The starting design is a nanobody that lies against a putative bacterial esterase with all three CDRs engaged. Both structures and binding outcomes here are computed, with no measurements behind them.

Target sequence: MGHIGIEFIEKGSDFLRATLPVDQRTVQPMGILHGGASVVLAETLGSVASHLAIDDTHYAVGLEINANHIKSAREGLVTGMVTTVHLGKRTHVWDISIRNGKNQLICVSRLTMAILVVS

Starting nanobody: EVQLVESGGGLVQPGGSLRLSCAASGFLFSSGIMGWFRQAPGQEREFVAWIDHNGHLIMYSDSAKGRFTISRDNAKNTVYLQMNSLKPEDTGVYFCAKLSLYTREREPYNSWGQGTQVTVSS

In silico complex, binder last:
């Protein structure tokens, strides 16, 4: 995950923002940001968000993620933003949007995290 | 109960270095997101750096980027802040924190240590 250049740039009270570069590490052979890289960014944001939201004796693991790829990106940075849909005792649901430097939507994703107790 | 104990502060000349440590207990350290904040006299507490639960994802404030390095050792339940090229404006009390995302009243609803004083002066 760190190998593809994800950098967190902002933490608010109920959101996180992070960037992902569009370069040789993240593009598919035609030079367009790989949809899988967008999914990695989305899951990274949601995983960190859940770990910020769980109590002291729990941890979070990814359960399901979906993504719709909207506009393509060929260069620069894309920025992901995660916000809360649901914070349950056993599941968190996160909404992630990813946008380019012109604020155009690149990807929309929803992530479910399972909340587990250390046994 | 979350307990965080900072150490490694002191008096240092401009351009010098210090390494802060924070010993943590009372929670599952390997799932905790940890950070460093600082407070100068008469100022609000300000963000310096945070590190995710496995040590792979890191954020720095603009003033810390390039000079400070946050790291963690999950086997020792310890988070570190290596501070290089220190300046007088870095003077303040440095607090270790276990960070929380969700709070409506205060941000962040962190668990805090007592702090360690860092003074940068000639």

Numbering is sequential along each chain, with no antibody scheme applied. CDR1 sits by target His51, Leu52 and the stretch from Asp56 to Tyr59, while CDR2 gathers around target Phe8. CDR3 sets its Leu101 among target Ala49, Leu52 and Trp94. Binder Lys65 and Lys98 form salt bridges with target Glu7 and Asp56, respectively. Each step makes replacements in the incumbent, the best binder so far, and is judged against it.

## Step 1: Ile58Thr

Ile58 in CDR2 only grazes target Phe8. In this model, Ile58Thr appears to leave the nanobody better at binding, and the variant becomes the incumbent. Threonine makes the same glancing contact, while binder Leu101 picks up target Leu16. Nothing at position 58 itself explains the gain.

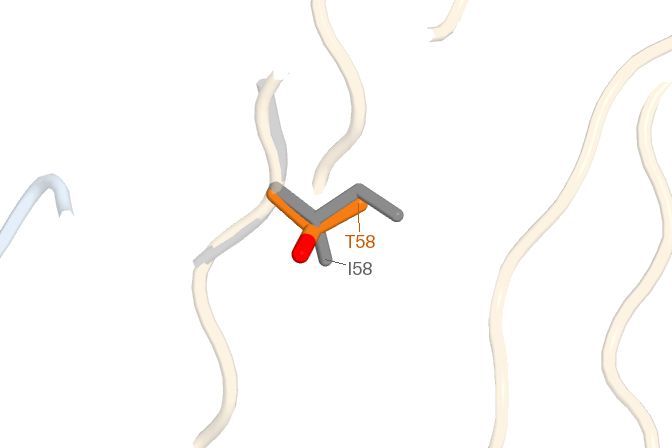
Ile58Thr, with the old side chain gray and the new one orange; target residues, blue in close-ups, are too distant to appear here. Dashes in these pictures mark polar contacts in a single prediction; the description keeps to bonds found in a majority of the models.

## Step 2: Leu28Thr

Leu28 in CDR1 rests on target Tyr59 and Val118 and shares a backbone hydrogen bond with target Asp56. Predicted binding after Leu28Thr is sharply reduced, and the model finds no reliable placement. With the loops arranged as they are here, a shorter, β-branched side chain may support CDR1 poorly.

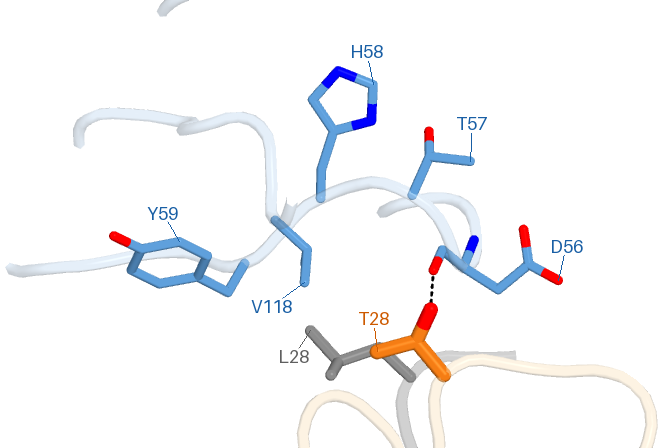
Leu28Thr beside target Asp56, Tyr59 and Val118.

## Step 3: Leu101Asp

Binder Leu101 occupies a pocket whose lining includes target Phe15, Leu16, Ala49 and Leu52, and its backbone bonds to that of Leu52. The computed verdict on Leu101Asp is strongly detrimental. No convincing complex emerges, probably because burying a carboxylate among these nonpolar residues is costly.

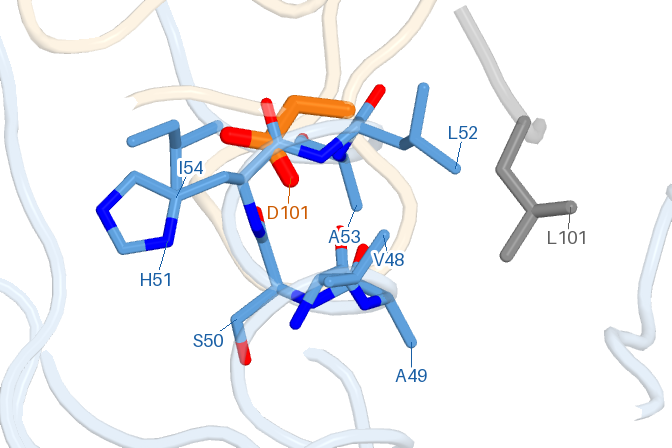
Leu101Asp laid onto the earlier pose, near target Ala49, Leu52 and Ala53.

## Step 4: His53Leu

His53 in CDR2 lies against target His51. Owing to His53Leu, the modelled complex weakens greatly, and its geometry becomes uncertain. A flat, polar ring may suit this neighbour better than an aliphatic branch, though that contact hardly explains so large a loss.

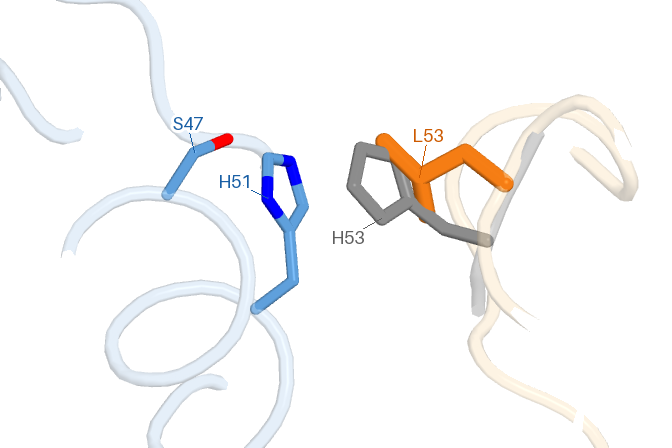
His53Leu with target Ser47 and His51.

## Step 5: Ser31Arg

Ser31 in CDR1 hydrogen-bonds to the backbone of target His58 and touches target Tyr59. Taken on its own, Ser31Arg is predicted to disfavor binding heavily, leaving no dependable pose. A small hydroxyl can approach the target's main chain closely, where arginine presumably cannot fit.

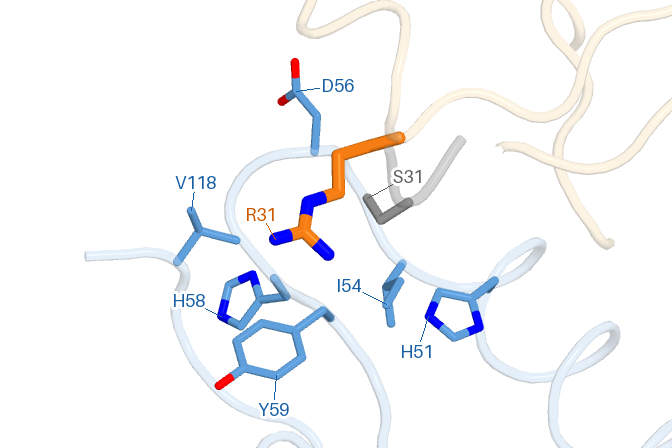
Ser31Arg among target Asp56, His58 and Tyr59.

## Step 6: Phe27Arg + Ile33Val + Leu101Gly + Glu107Asp

Binder Phe27 leans on target Asp56, and binder Ile33 on target His51 and Leu52. In CDR3, Leu101 fills the pocket and Glu107 has no lasting contact. With these replacements, predicted binding goes up, and all four are carried forward.

Arg27 now meets target Val118, Val33 keeps the same partners, and Asp107 stays free. Gly101 retains only the backbone bond to target Leu52. Binder Tyr102 leaves target Ala53, settles against target Phe15 and gains a backbone hydrogen bond with target Ser13. At target Asp56, binder Leu28 trades its hydrogen bond for packing and binder Lys98 loses its salt bridge. Glycine plausibly makes room for the tyrosine to take over the pocket, but no single replacement can be credited.

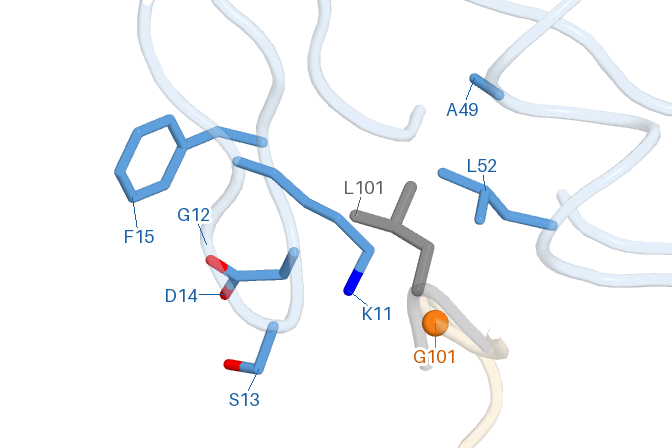
Leu101Gly with target Ser13, Phe15, Ala49 and Leu52.

## Step 7: Arg27Phe + Gly101Gln + Tyr102Trp

Binder Arg27 touches target Val118, and Gly101 bonds to target Leu52. Binder Tyr102 sits among target Asp14, Phe15, Leu16, Ala49, Leu52 and Trp94, its hydroxyl bonding to the backbone of target Leu16 and Val82. In this model, the replacements appear to leave the nanobody far worse at binding. No pose is trustworthy, but enlarging both CDR3 residues could overcrowd the pocket.

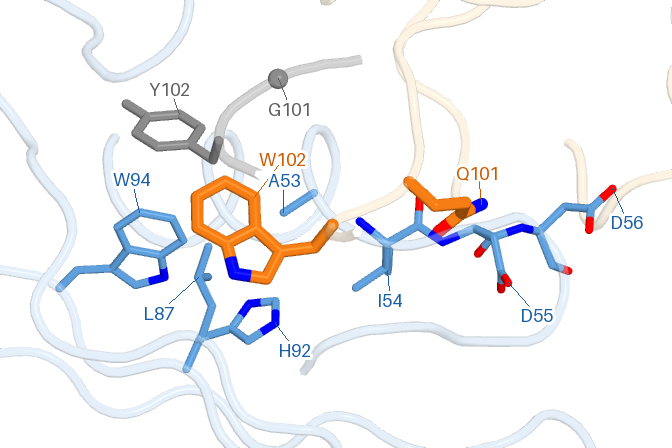
Gly101Gln + Tyr102Trp laid onto the earlier pose, near target Ala53, Leu87 and Trp94.

## Step 8: Ser100Arg

Ser100 in CDR3 hydrogen-bonds to target Lys11 through its own backbone. Binding after Ser100Arg is predicted to improve, giving a new incumbent. Arginine keeps that bond and adds no steady contact, so the contacts leave the gain unexplained.

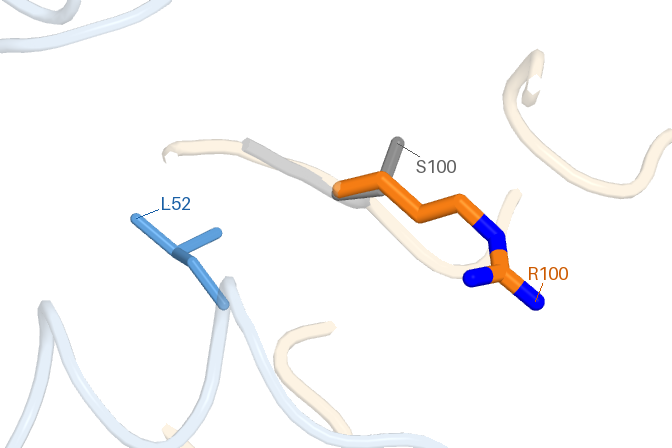
Ser100Arg near target Leu52.

## Step 9: Leu28Thr + Leu57Phe + Thr58Ser

Binder Leu28 contacts target Asp56 and Val118. In CDR2, Leu57 covers target Phe8 and Thr44, and Thr58 brushes that same phenylalanine. The computed verdict is beneficial, and the trio is kept.

Phe57 holds the leucine's contacts and extends to target Met1, Gly2 and Ile6, while Thr28 and Ser58 only skim target Asp56 and Phe8, respectively. The broader aromatic packing is a likely contributor, though it is not isolated. Leu28Thr, so costly in step 2, is accommodated here, perhaps because its surroundings changed in step 6.

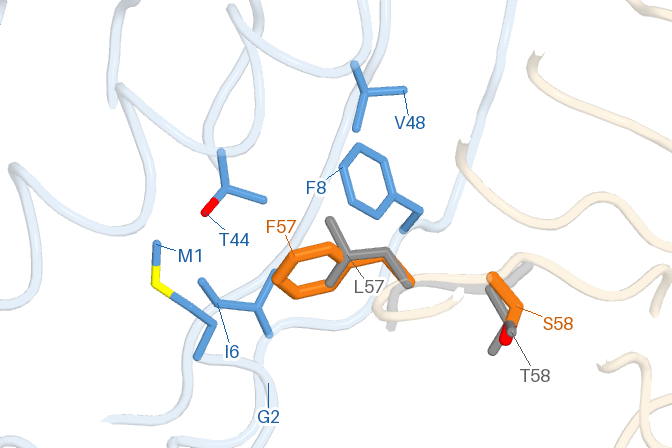
Leu57Phe + Thr58Ser with target Met1, Gly2, Ile6, Phe8 and Thr44.

## Step 10: Val33Glu + Asp52Phe + Phe57Ile + Tyr102Pro

Binder Val33 meets target His51 and Leu52, and binder Asp52 just reaches target Val48. Phe57 covers the target's N-terminal patch, and Tyr102 fills the pocket. With these replacements, the modelled complex weakens severely and has no settled geometry. Proline can reproduce neither the tyrosine's reach nor its hydroxyl bonds, and a charge beside target Leu52 may add to the cost.

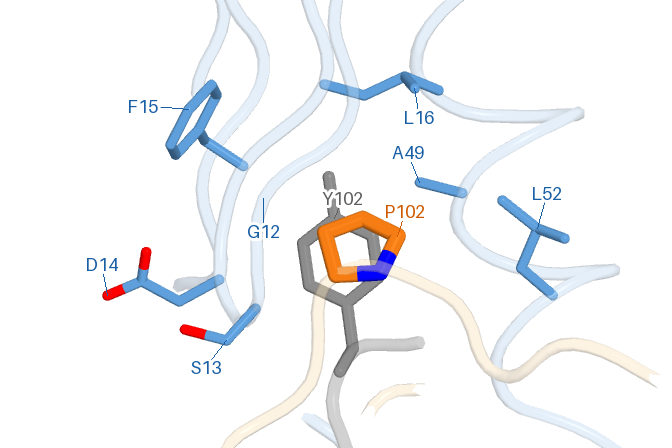
Tyr102Pro with target Ser13, Phe15, Leu16 and Leu52.

## Step 11: Tyr102Phe

This replacement removes just the hydroxyl that links binder Tyr102 to the backbone of target Leu16 and Val82. On its own, it appears to disfavor binding strongly in the model, which can no longer place the nanobody with confidence. The inference is that this largely nonpolar pocket also has backbone groups needing a hydrogen-bond partner.

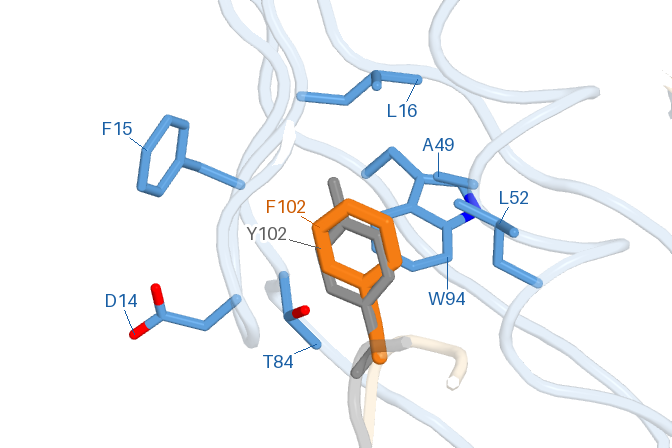
Tyr102Phe among target Phe15, Leu16, Leu52 and Trp94.

## Step 12: Thr28Asn + Trp50Lys + His53Thr

Binder Thr28 grazes target Asp56, Trp50 spans target Phe8 and Val48, and His53 adjoins target His51. Predicted binding goes down steeply, with no credible pose. Lysine is probably a poor substitute for an indole on this hydrophobic surface, although losing His53 could matter too, as step 4 suggests.

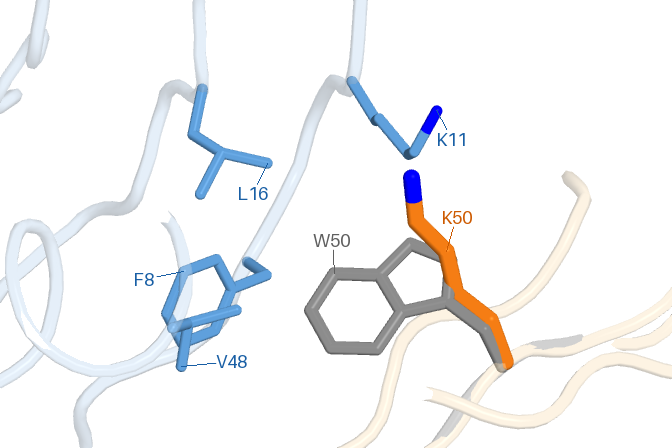
Trp50Lys laid onto the earlier pose, with target Phe8, Lys11, Leu16 and Val48.

## Step 13: Ser31Phe + Leu99Phe + Arg100Tyr + Tyr102Ser

Binder Ser31 bonds to target His58, Leu99 and Arg100 engage target Lys11, and Tyr102 holds the pocket. In this model, the combination appears to leave a much poorer binder. Phe99 adds target Leu52, but Tyr100 makes only glancing contacts, and neither Phe31 nor Ser102 has a steady partner. Losing the hydrogen-bonded anchors at 31 and 102 likely outweighs the extra packing.

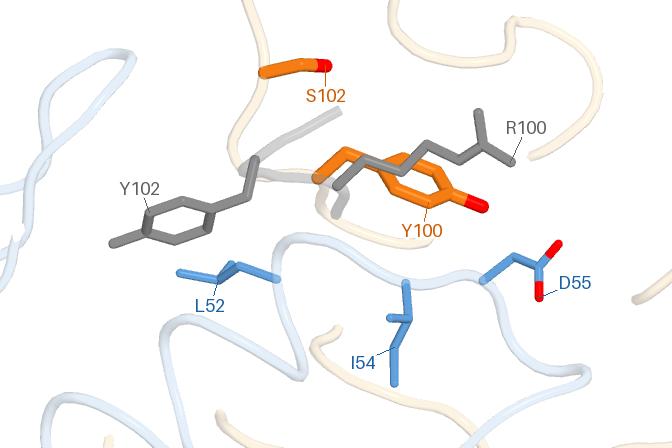
Arg100Tyr + Tyr102Ser, with the old binder laid onto the new pose, near target Leu52, Ile54 and Asp55.

## Step 14: Arg100Phe

Binder Arg100 holds target Lys11 by a backbone hydrogen bond. Predicted binding after Arg100Phe is essentially unchanged, so the incumbent keeps arginine. Phenylalanine preserves the bond, suggesting that the gain in step 8 does not require a positive charge.

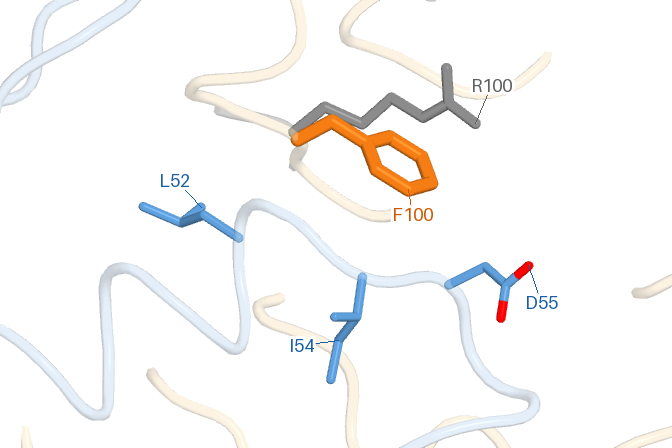
Arg100Phe near target Leu52, Ile54 and Asp55.

## Step 15: Ser31Arg + His53Leu + Tyr102Gly

Binder Ser31 engages target His58 and Tyr59, His53 touches target His51, and Tyr102 lies in the pocket. The computed verdict is heavily detrimental. The nanobody shifts, with Arg31 against target Val118, Leu53 on target His51 and Gly102 backbone-bonded to target Leu52.

Binder Thr28 gains a hydrogen bond to target Asp56, and binder Thr103 reaches target Phe15. However, the salt bridge to target Glu7 goes, as does the packing of binder Val33 on target His51 and binder Leu99 on target Lys11. The new contacts apparently cannot make up for the lost anchors.

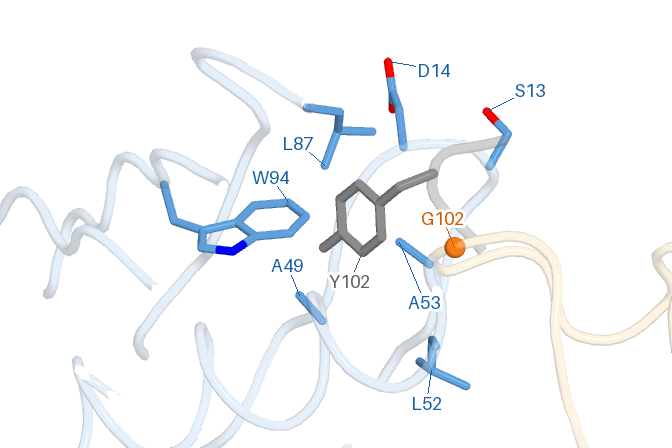
Tyr102Gly with target Ser13, Ala49, Leu52 and Trp94.

## Step 16: Phe57Leu + Met59Tyr + Tyr102Asn

Binder Phe57 covers the N-terminal patch, Met59 lies along target Phe8, Ile9 and Glu10, and Tyr102 occupies the pocket. Owing to these replacements, the predicted complex weakens markedly and lacks a reliable pose. Asparagine is polar but probably too short to reach the tyrosine's partners, and the CDR2 changes may also disturb packing.

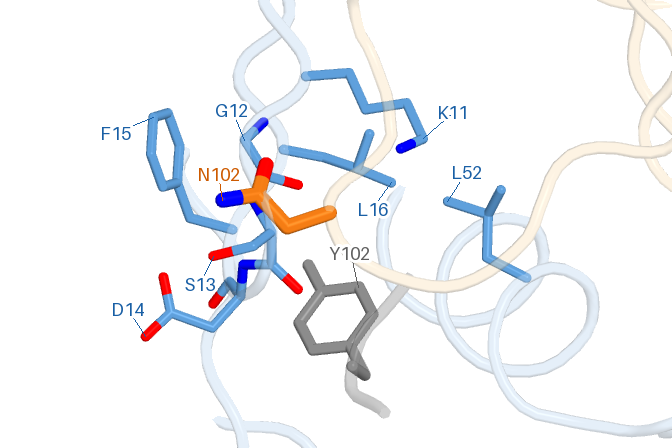
Tyr102Asn laid onto the earlier pose, near target Ser13, Phe15, Leu16 and Leu52.

## Step 17: His53Leu + His56Ala + Tyr102Asn

Binder His53 rests on target His51, His56 has no persistent partner, and Tyr102 sits in the pocket. Taken together, the replacements are predicted to disfavor binding greatly, leaving the placement unresolved. Changes at 53 and 102 have each been costly alone, so little can be inferred about His56Ala.

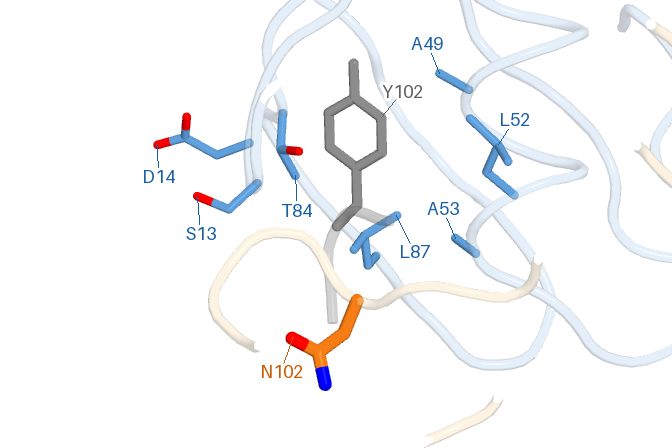
Tyr102Asn with target Ser13, Ala49, Leu52 and Leu87.

## The resulting design

The best design is the incumbent from step 9, predicted to bind far better than the start and with a confidently modelled interface. It carries Phe27Arg + Leu28Thr + Ile33Val + Leu57Phe + Ile58Ser + Ser100Arg + Leu101Gly + Glu107Asp.

Final sequence: EVQLVESGGGLVQPGGSLRLSCAASGRTFSSGVMGWFRQAPGQEREFVAWIDHNGHFSMYSDSAKGRFTISRDNAKNTVYLQMNSLKPEDTGVYFCAKLRGYTRERDPYNSWGQGTQVTVSS

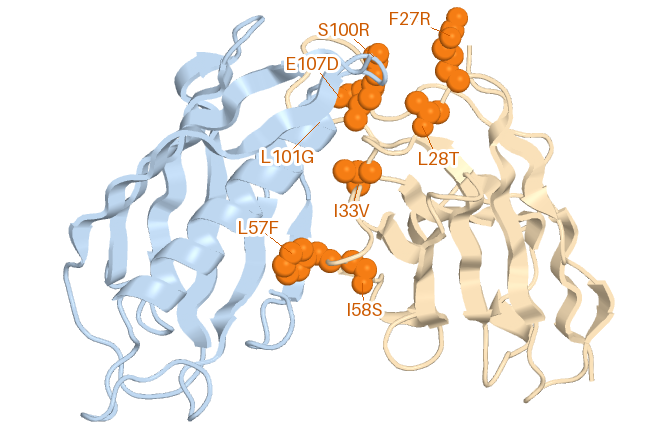
The final complex, with the target pale blue, the binder pale orange and side chains that differ from the start as orange spheres.

The predictions favor a tyrosine at binder position 102, its ring in the pocket formed by target Phe15, Leu16, Ala49, Leu52 and Trp94 and its hydroxyl bonded to the target backbone. Glycine at 101 seems to give it room. Position 100 binds through its backbone and takes arginine or phenylalanine about equally well.

Around target Phe8, they favor broad hydrophobic side chains, with binder Trp50, Phe57 and Met59 flanked by the salt bridge from binder Lys65 to target Glu7. Binder His53 and a small nonpolar residue at 33 cover target His51, while binder Ser31 supplies a compact hydroxyl for the backbone of target His58.

The changes to avoid, on these predictions, are replacing Tyr102 even with phenylalanine, adding bulk at 31, exchanging His53 for leucine and putting aspartate at 101. Charges at 33 and 50 also look unfavorable, though they appear only alongside other replacements.